The starting design was a 116-residue nanobody set against a helix and the neighbouring loop residues of the putative HNH nuclease YajD (the sequence used may be just one domain). Every structure and outcome here was predicted, and nothing was measured.

Target: MNSPPWRAWYKTARWRALRLTIFLRDLFTCQKCRLIEGDTSKLVCDHIIPHRGDERLFWDENNLQTLCKRCHDTVKQAAEQASLRTRGVWH

Starting design: QLQLVESGGGLVQAGGSMRLSCAASGSIIGYIFGWHRQAPGKQRELVAAIYGGRTGYDDSVKGRFTISRDNTKNTVYLQMNSLKVEDTAVYYCARLSLSGSDKGYWGQGTQVTVSS

Here is the predicted structure of the unmutated complex.
Amino acid sequence: MNSPPWRAWYKTARWRALRLTIFLRDLFTCQKCRLIEGDTSKLVCDHIIPHRGDERLFWDENNLQTLCKRCHDTVKQAAEQASLRTRGVWH
Amino acid sequence: QLQLVESGGGLVQAGGSMRLSCAASGSIIGYIFGWHRQAPGKQRELVAAIYGGRTGYDDSVKGRFTISRDNTKNTVYLQMNSLKVEDTAVYYCARLSLSGSDKGYWGQGTQVTVSS
Repeated sequence: MNSPPWRAWYKTARWRALRLTIFLRDLFTCQKCRLIEGDTSKLVCDHIIPHRGDERLFWDENNLQTLCKRCHDTVKQAAEQASLRTRGVWH
Repeated sequence: QLQLVESGGGLVQAGGSMRLSCAASGSIIGYIFGWHRQAPGKQRELVAAIYGGRTGYDDSVKGRFTISRDNTKNTVYLQMNSLKVEDTAVYYCARLSLSGSDKGYWGQGTQVTVSS
């Protein structure tokens, strides 16, 4: 079984260009904490609504935001904790 | 050791235009440049950025300000049109990095004052 096709989408020149387009649109500014980060290796181009393999949601620039690494990790951790509290499972 | 020197600021009436220049002591090719501004009592804010052939603008200046560059003169520009009193600030040119090795290089700033 091959990996989901959307995993390969992150490795494309199209994604790298889109990622940079979003950072420029957002002026390299984290949309959660408003800190400006000129080092793009410390920024994440984040899907606002999880795409779950949906090609439209994956490539939709309106479904993308700039987050700094800290805010991205915080949002991801909060979502995991909320999911565990709802189901009574923690991972 | 990059040096950035801003020029072109001054006093202008609302509705007027002004062009700021940021002269770099070295090549600007391959770097992100931005114009920031800081009004008294406010936080410094990024209003425009340029990287290669791509540009970005804060919503408050979109359609009125244009960032550009001249690689042969190692100079970055900010053309400001339809100026408003709320555009009054010290404007700073800065070089941002694609990596963590640069914390940024800043000019000393140039004052722009927009009178009503």

Numbering runs sequentially along each chain and follows no antibody scheme. The binder's CDR2 faced the helix, with Y51 against target L20 and R54 hydrogen-bonded to the backbone of target A17. Along the loops, I32 of CDR1 rested on target F28, and framework residue L46 covered target L27 and I36. In CDR3, the backbone of G100 made a hydrogen bond to target D39.

## Design 1: D58→G

The way I see it, D58→G was a non-event for predicted binding. This CDR2 aspartate only grazed target L27, and glycine did the same, so the carboxylate seemed to contribute little. The starting design remained the best so far.

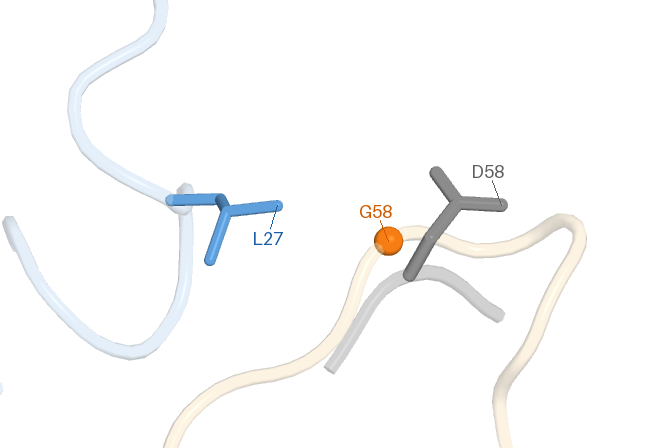
D58→G beside target L27, with the old side chain in gray, the new in orange and the target in blue. The close-ups each come from a single predicted structure, whose polar contacts are dashed; the text follows the consensus of the predictions, so the two can differ.

## Design 2: R54→K

Here's my read on R54→K: probably a gain in computed affinity. In place of the arginine's hydrogen bond to the backbone of target A17, lysine bonded to target T21 and lay against target L24. An amine on a flexible hydrocarbon stem plausibly suited a helix face that mixes threonine with leucines. This became the best design so far.

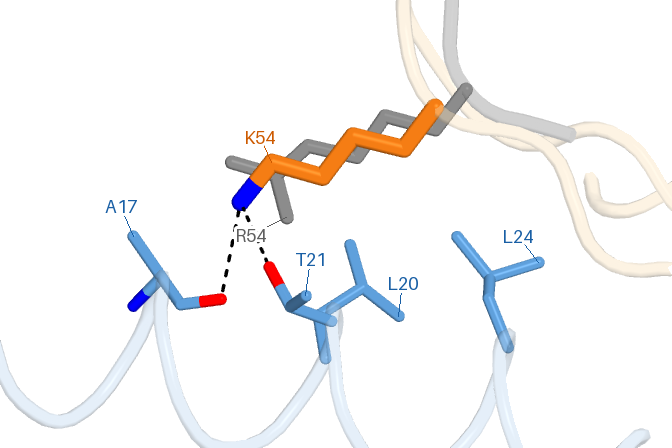
R54→K with target A17, L20, T21 and L24.

## Design 3: I32→H and A49→F

With I32→H and A49→F in the binder, predicted affinity fell sharply. I32 in CDR1 and A49 in CDR2 had both touched target F28, and the double mutant could not be placed reliably. I suspect the new rings crowded that phenylalanine, but I can't divide the blame between them. Neither was kept.

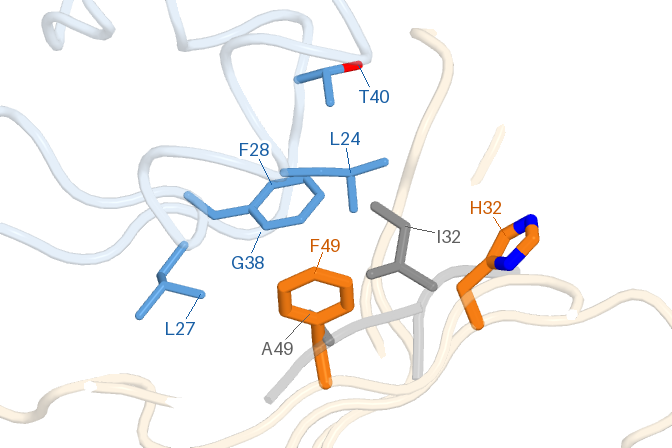
I32→H and A49→F with target L24, L27, F28, G38 and T40.

## Design 4: S97→D

The S97→D variant's modelled grip was tighter than before. The CDR3 serine had shared a main-chain hydrogen bond with target D39, whereas aspartate merely brushed target G38. Those contacts don't explain the gain. D97 joined K54 in the best design so far.

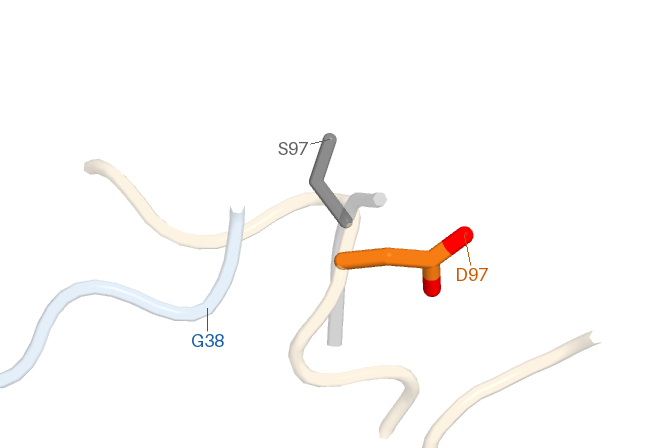
S97→D beside target G38.

## Design 5: Y51→N

As I see it, Y51→N was a loss for predicted binding. The CDR2 tyrosine had lain across target L20 and L24, which the shorter, polar asparagine hardly reached. Binder K54 also lost its contact with target L20 and its hydrogen bond to T21, suggesting that the ring both covered the leucines and steadied its neighbour. Tyrosine stayed.

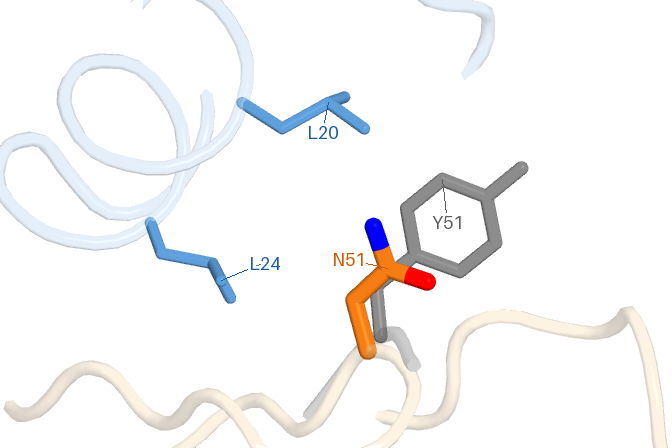
Y51→N with target L20 and L24.

## Design 6: I29→S

My read on I29→S was probably no real difference in predicted affinity. Neither side chain at this CDR1 position kept up any contact with the target, so there was apparently little to lose by trading a hydrophobic group for a hydroxyl. The mutation was not carried forward.

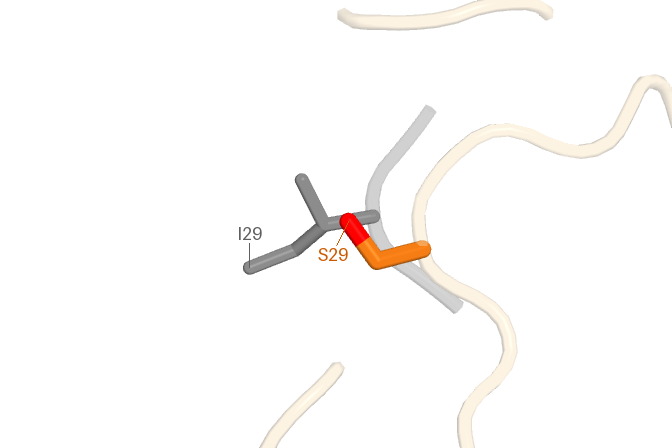
I29→S, with no target residue near enough to draw.

## Design 7: G100→S

When G100→S went into the binder, computed affinity held. In the best design so far, this CDR3 glycine no longer had its original hydrogen bond to target D39, and serine found no lasting partner either. That design stood unchanged.

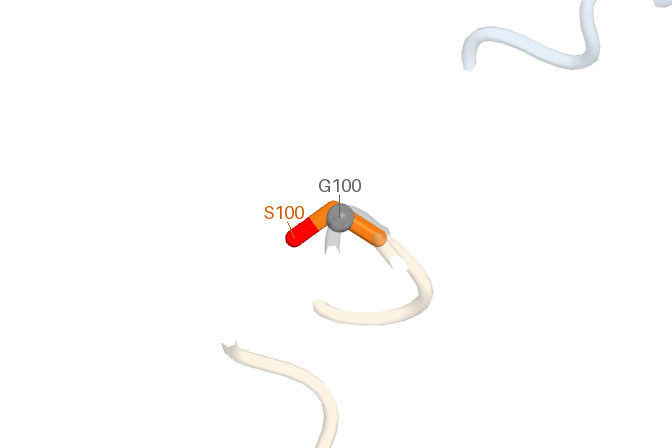
G100→S, with no target residue within drawing distance.

## Design 8: F33→Y and G100→S

The variant with F33→Y and G100→S was predicted to grip more tightly. Position 33 in CDR1 had no persistent target contact with either ring. In CDR3, however, S100 now hydrogen-bonded to the backbone of target G38, while binder Y51 lost its contact with target L24.

Serine alone had made no real difference, so the tyrosine evidently mattered, either by itself or together with it. It may have shifted how CDR3 sat, but F33→Y was never tried alone. Both mutations were carried forward.

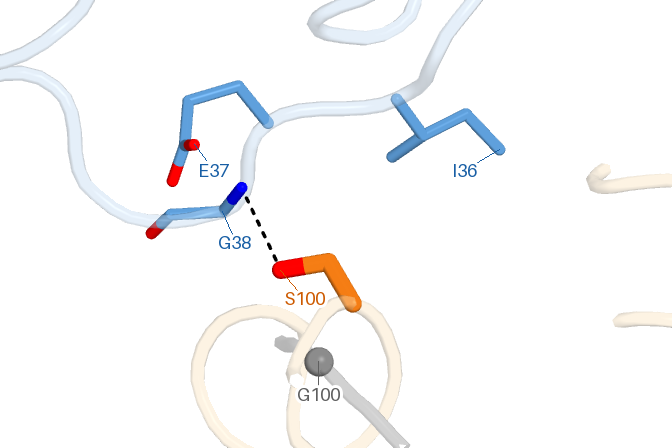
G100→S with target I36, E37 and G38.

## Design 9: Y51→N

To my eye, Y51→N on this newer background was a large loss for modelled binding. Tyrosine had rested on target L20, and asparagine only skimmed L20 and L24. Binder K54 came away from both leucines and S100 lost its bond to target G38, and a new contact between binder L96 and G38 did not compensate. Again the ring seemed to support contacts beyond its own, and it was retained.

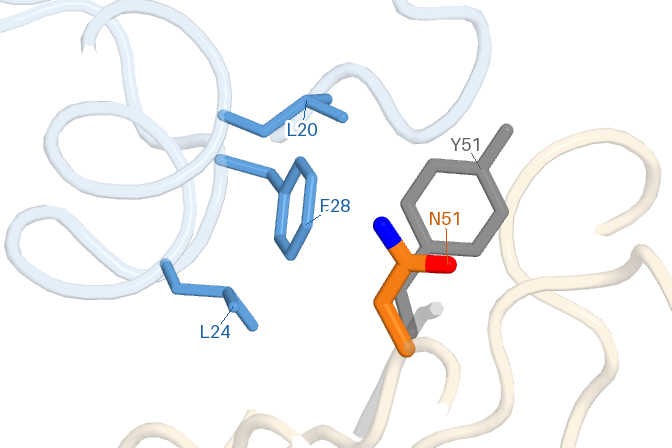
Y51→N with target L20, L24 and F28.

## Design 10: Y57→D

I read Y57→D as probably no real change in expected affinity. This CDR2 tyrosine made only glancing contact with target L24 and L27, and aspartate still grazed L27. Unlike binder Y51, it appeared to cover too little hydrophobic surface to be missed. The mutation was set aside.

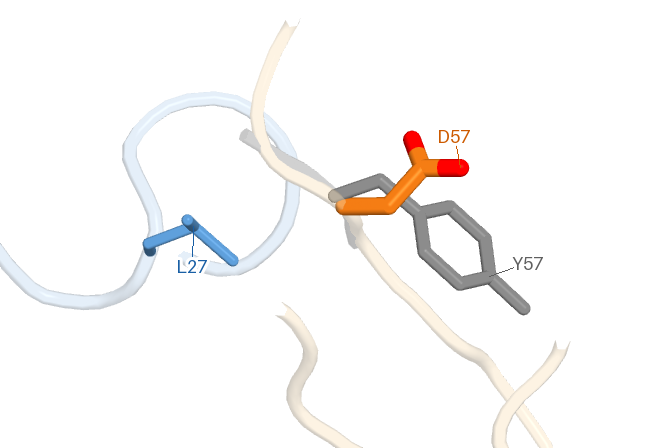
Y57→D beside target L27.

## Design 11: G56→V

Putting G56→V into the binder sent predicted affinity steeply down. The CDR2 glycine had sat just within reach of target L24 and L27, and with valine no dependable arrangement of the complex emerged. There may have been no room for a side chain, or the backbone may have needed angles that only glycine adopts easily. Glycine stayed.

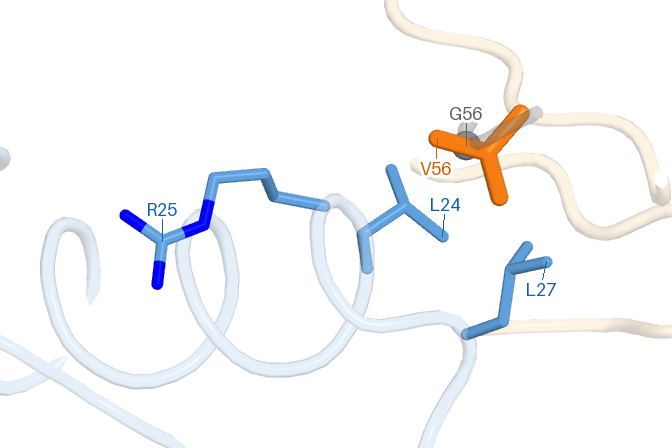
G56→V with target L24, R25 and L27.

## Design 12: Y57→V

The Y57→V variant's computed grip was neither appreciably tighter nor looser. Where the CDR2 tyrosine had brushed target L24 and L27, valine brushed only L27. With aromatic, acidic and branched aliphatic side chains all faring alike, I took this position to be peripheral. The best design so far kept Y57.

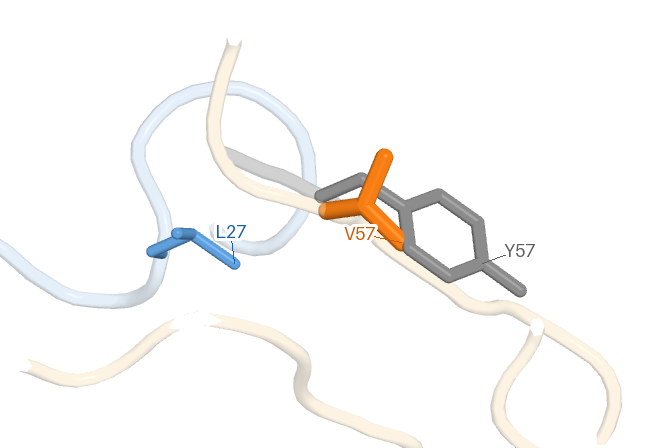
Y57→V beside target L27.

## Design 13: I32→S

The way I see it, I32→S was a gain for predicted binding. Serine preserved this CDR1 position's contact with target F28 and added a hydrogen bond to the backbone of target G38. Elsewhere, binder Y51 reached target T40 and binder K54 settled against target T21. Binder L96 formed a main-chain hydrogen bond with G38, while S100 lost its own bond to that residue.

My inference is that a smaller, polar side chain let the binder nestle against the target loop, where glycine leaves the backbone accessible. This became the best design so far.

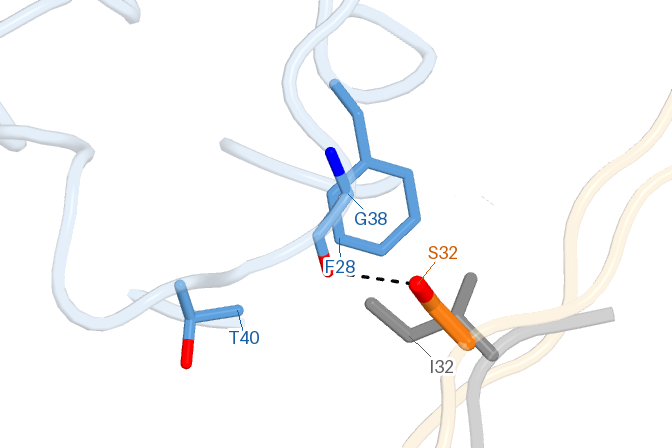
I32→S with target F28, G38 and T40.

## Design 14: G56→A

Here's my read on G56→A: probably a large loss in modelled affinity. Alanine pressed against target L27, where the CDR2 glycine had only skirted L24 and L27, but the binder as a whole now sat differently. As with valine, tight space or backbone strain could be the cause, and even a methyl group seemed too much. The mutation was dropped.

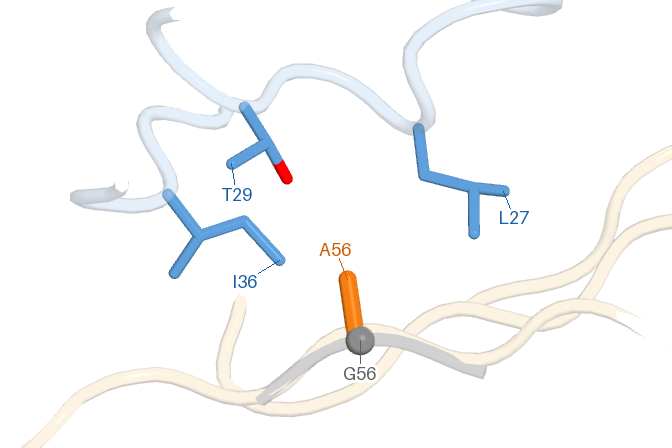
G56→A with target L27, T29 and I36, the old binder superposed on the new pose.

## Design 15: D97→E

With D97→E in the binder, expected affinity dropped a long way. By this stage the CDR3 aspartate lay against target G38 and D39. Glutamate instead met target L24 on the helix, with the binder repositioned. Since the charge was unchanged, the extra methylene probably spoiled a fit that depended on length and shape. D97 was retained.

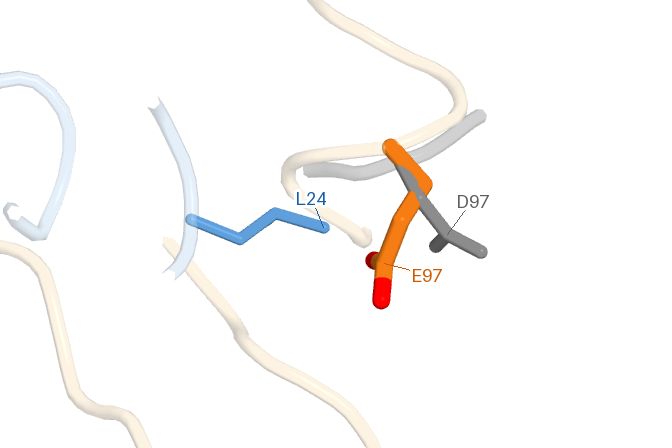
D97→E with target L24, the old binder superposed on the new pose.

## Design 16: K54→R

The K54→R variant's predicted grip was about the same as before. Arginine kept this CDR2 position's contacts with target A17, L20 and L24, but gave up both the contact and the hydrogen bond with T21. Lysine's earlier advantage therefore seemed to depend on its surroundings, and here lying along the helix may have been enough. The best design so far kept lysine.

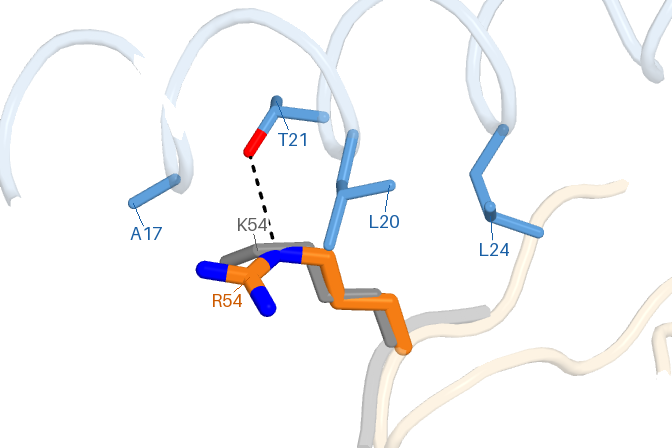
K54→R with target A17, L20, T21 and L24.

## Design 17: S32→Y

As I see it, S32→Y was a heavy loss for computed binding. The CDR1 serine had touched target F28 and bonded to the backbone of G38, whereas the tyrosine variant found no convincing place on the target. Tyrosine also has a hydroxyl, but carries it on a ring that was probably too bulky here, a reading consistent with the histidine-containing double mutant. Serine stayed.

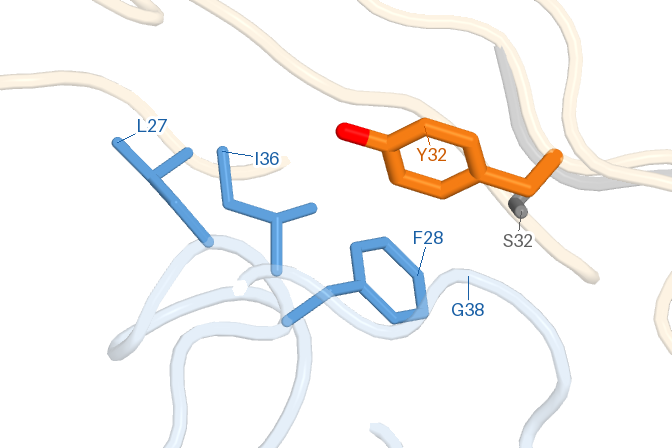
S32→Y with target L27, F28, I36 and G38, the variant superposed on the earlier design's pose.

## Design 18: K54→I and D97→G

My read on K54→I with D97→G was probably a severe loss in predicted affinity. K54 in CDR2 had spanned target A17, L20, T21 and L24, and D97 in CDR3 had met target G38 and D39. With both replaced, the binder's position became uncertain. Isoleucine lacks lysine's reach and amine, and glycine could loosen CDR3, but either or both might have been responsible. Neither was kept.

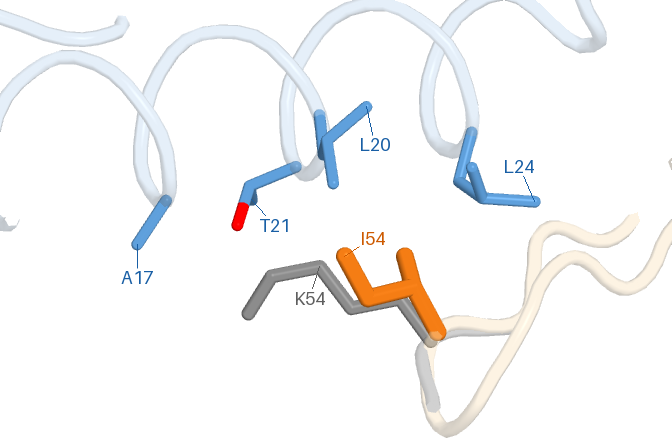
K54→I with target A17, L20, T21 and L24, the variant superposed on the earlier design's pose.

## The final design

The best overall was design 13, which carried I32→S, F33→Y, R54→K, S97→D and G100→S and was predicted to bind far better than the starting design. Its interface was modelled with confidence.

Final design: QLQLVESGGGLVQAGGSMRLSCAASGSIIGYSYGWHRQAPGKQRELVAAIYGGKTGYDDSVKGRFTISRDNTKNTVYLQMNSLKVEDTAVYYCARLDLSSSDKGYWGQGTQVTVSS

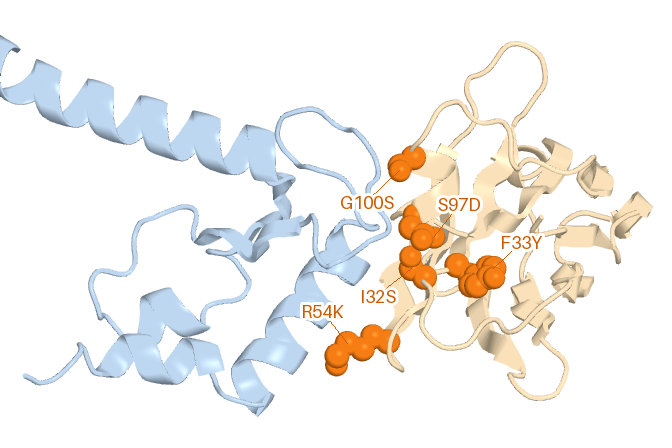
The whole final complex, with the target in pale blue, the binder in pale orange and the side chains that differ from the start as orange spheres.

## What this target wants from a binder

The predictions favored a binder that covered the target's hydrophobic side chains while hydrogen-bonding to the loop backbone beside them. Target F28 was central, surrounded by binder S32, A49, Y51 and L96, with framework L46 lying over target L27 and I36. On the helix, they favored the aromatic Y51 against target L20 and a long, flexible side chain at binder position 54. Lysine there added a hydrogen bond to target T21, although arginine did about as well in the final background.

At the target's G38 and D39, short polar side chains were preferred: serine at binder position 32 and aspartate at 97, with the main chain of L96 also bonding to G38. Binder Y33 and S100 helped when introduced together, though neither held a steady target contact in the end. L46 and L96 were never varied and A49 never alone, so their preferences remain open. The substitutions tried at binder positions 29, 57 and 58 mattered little.

The predictions argued against adding a side chain at binder G56, putting a bulky ring at 32, replacing Y51 with asparagine or lengthening D97 to glutamate. They also disfavored I32→H paired with A49→F, and K54→I paired with D97→G. At positions 56 and 97, a single extra carbon was enough to move the modelled binder and sharply weaken its expected affinity.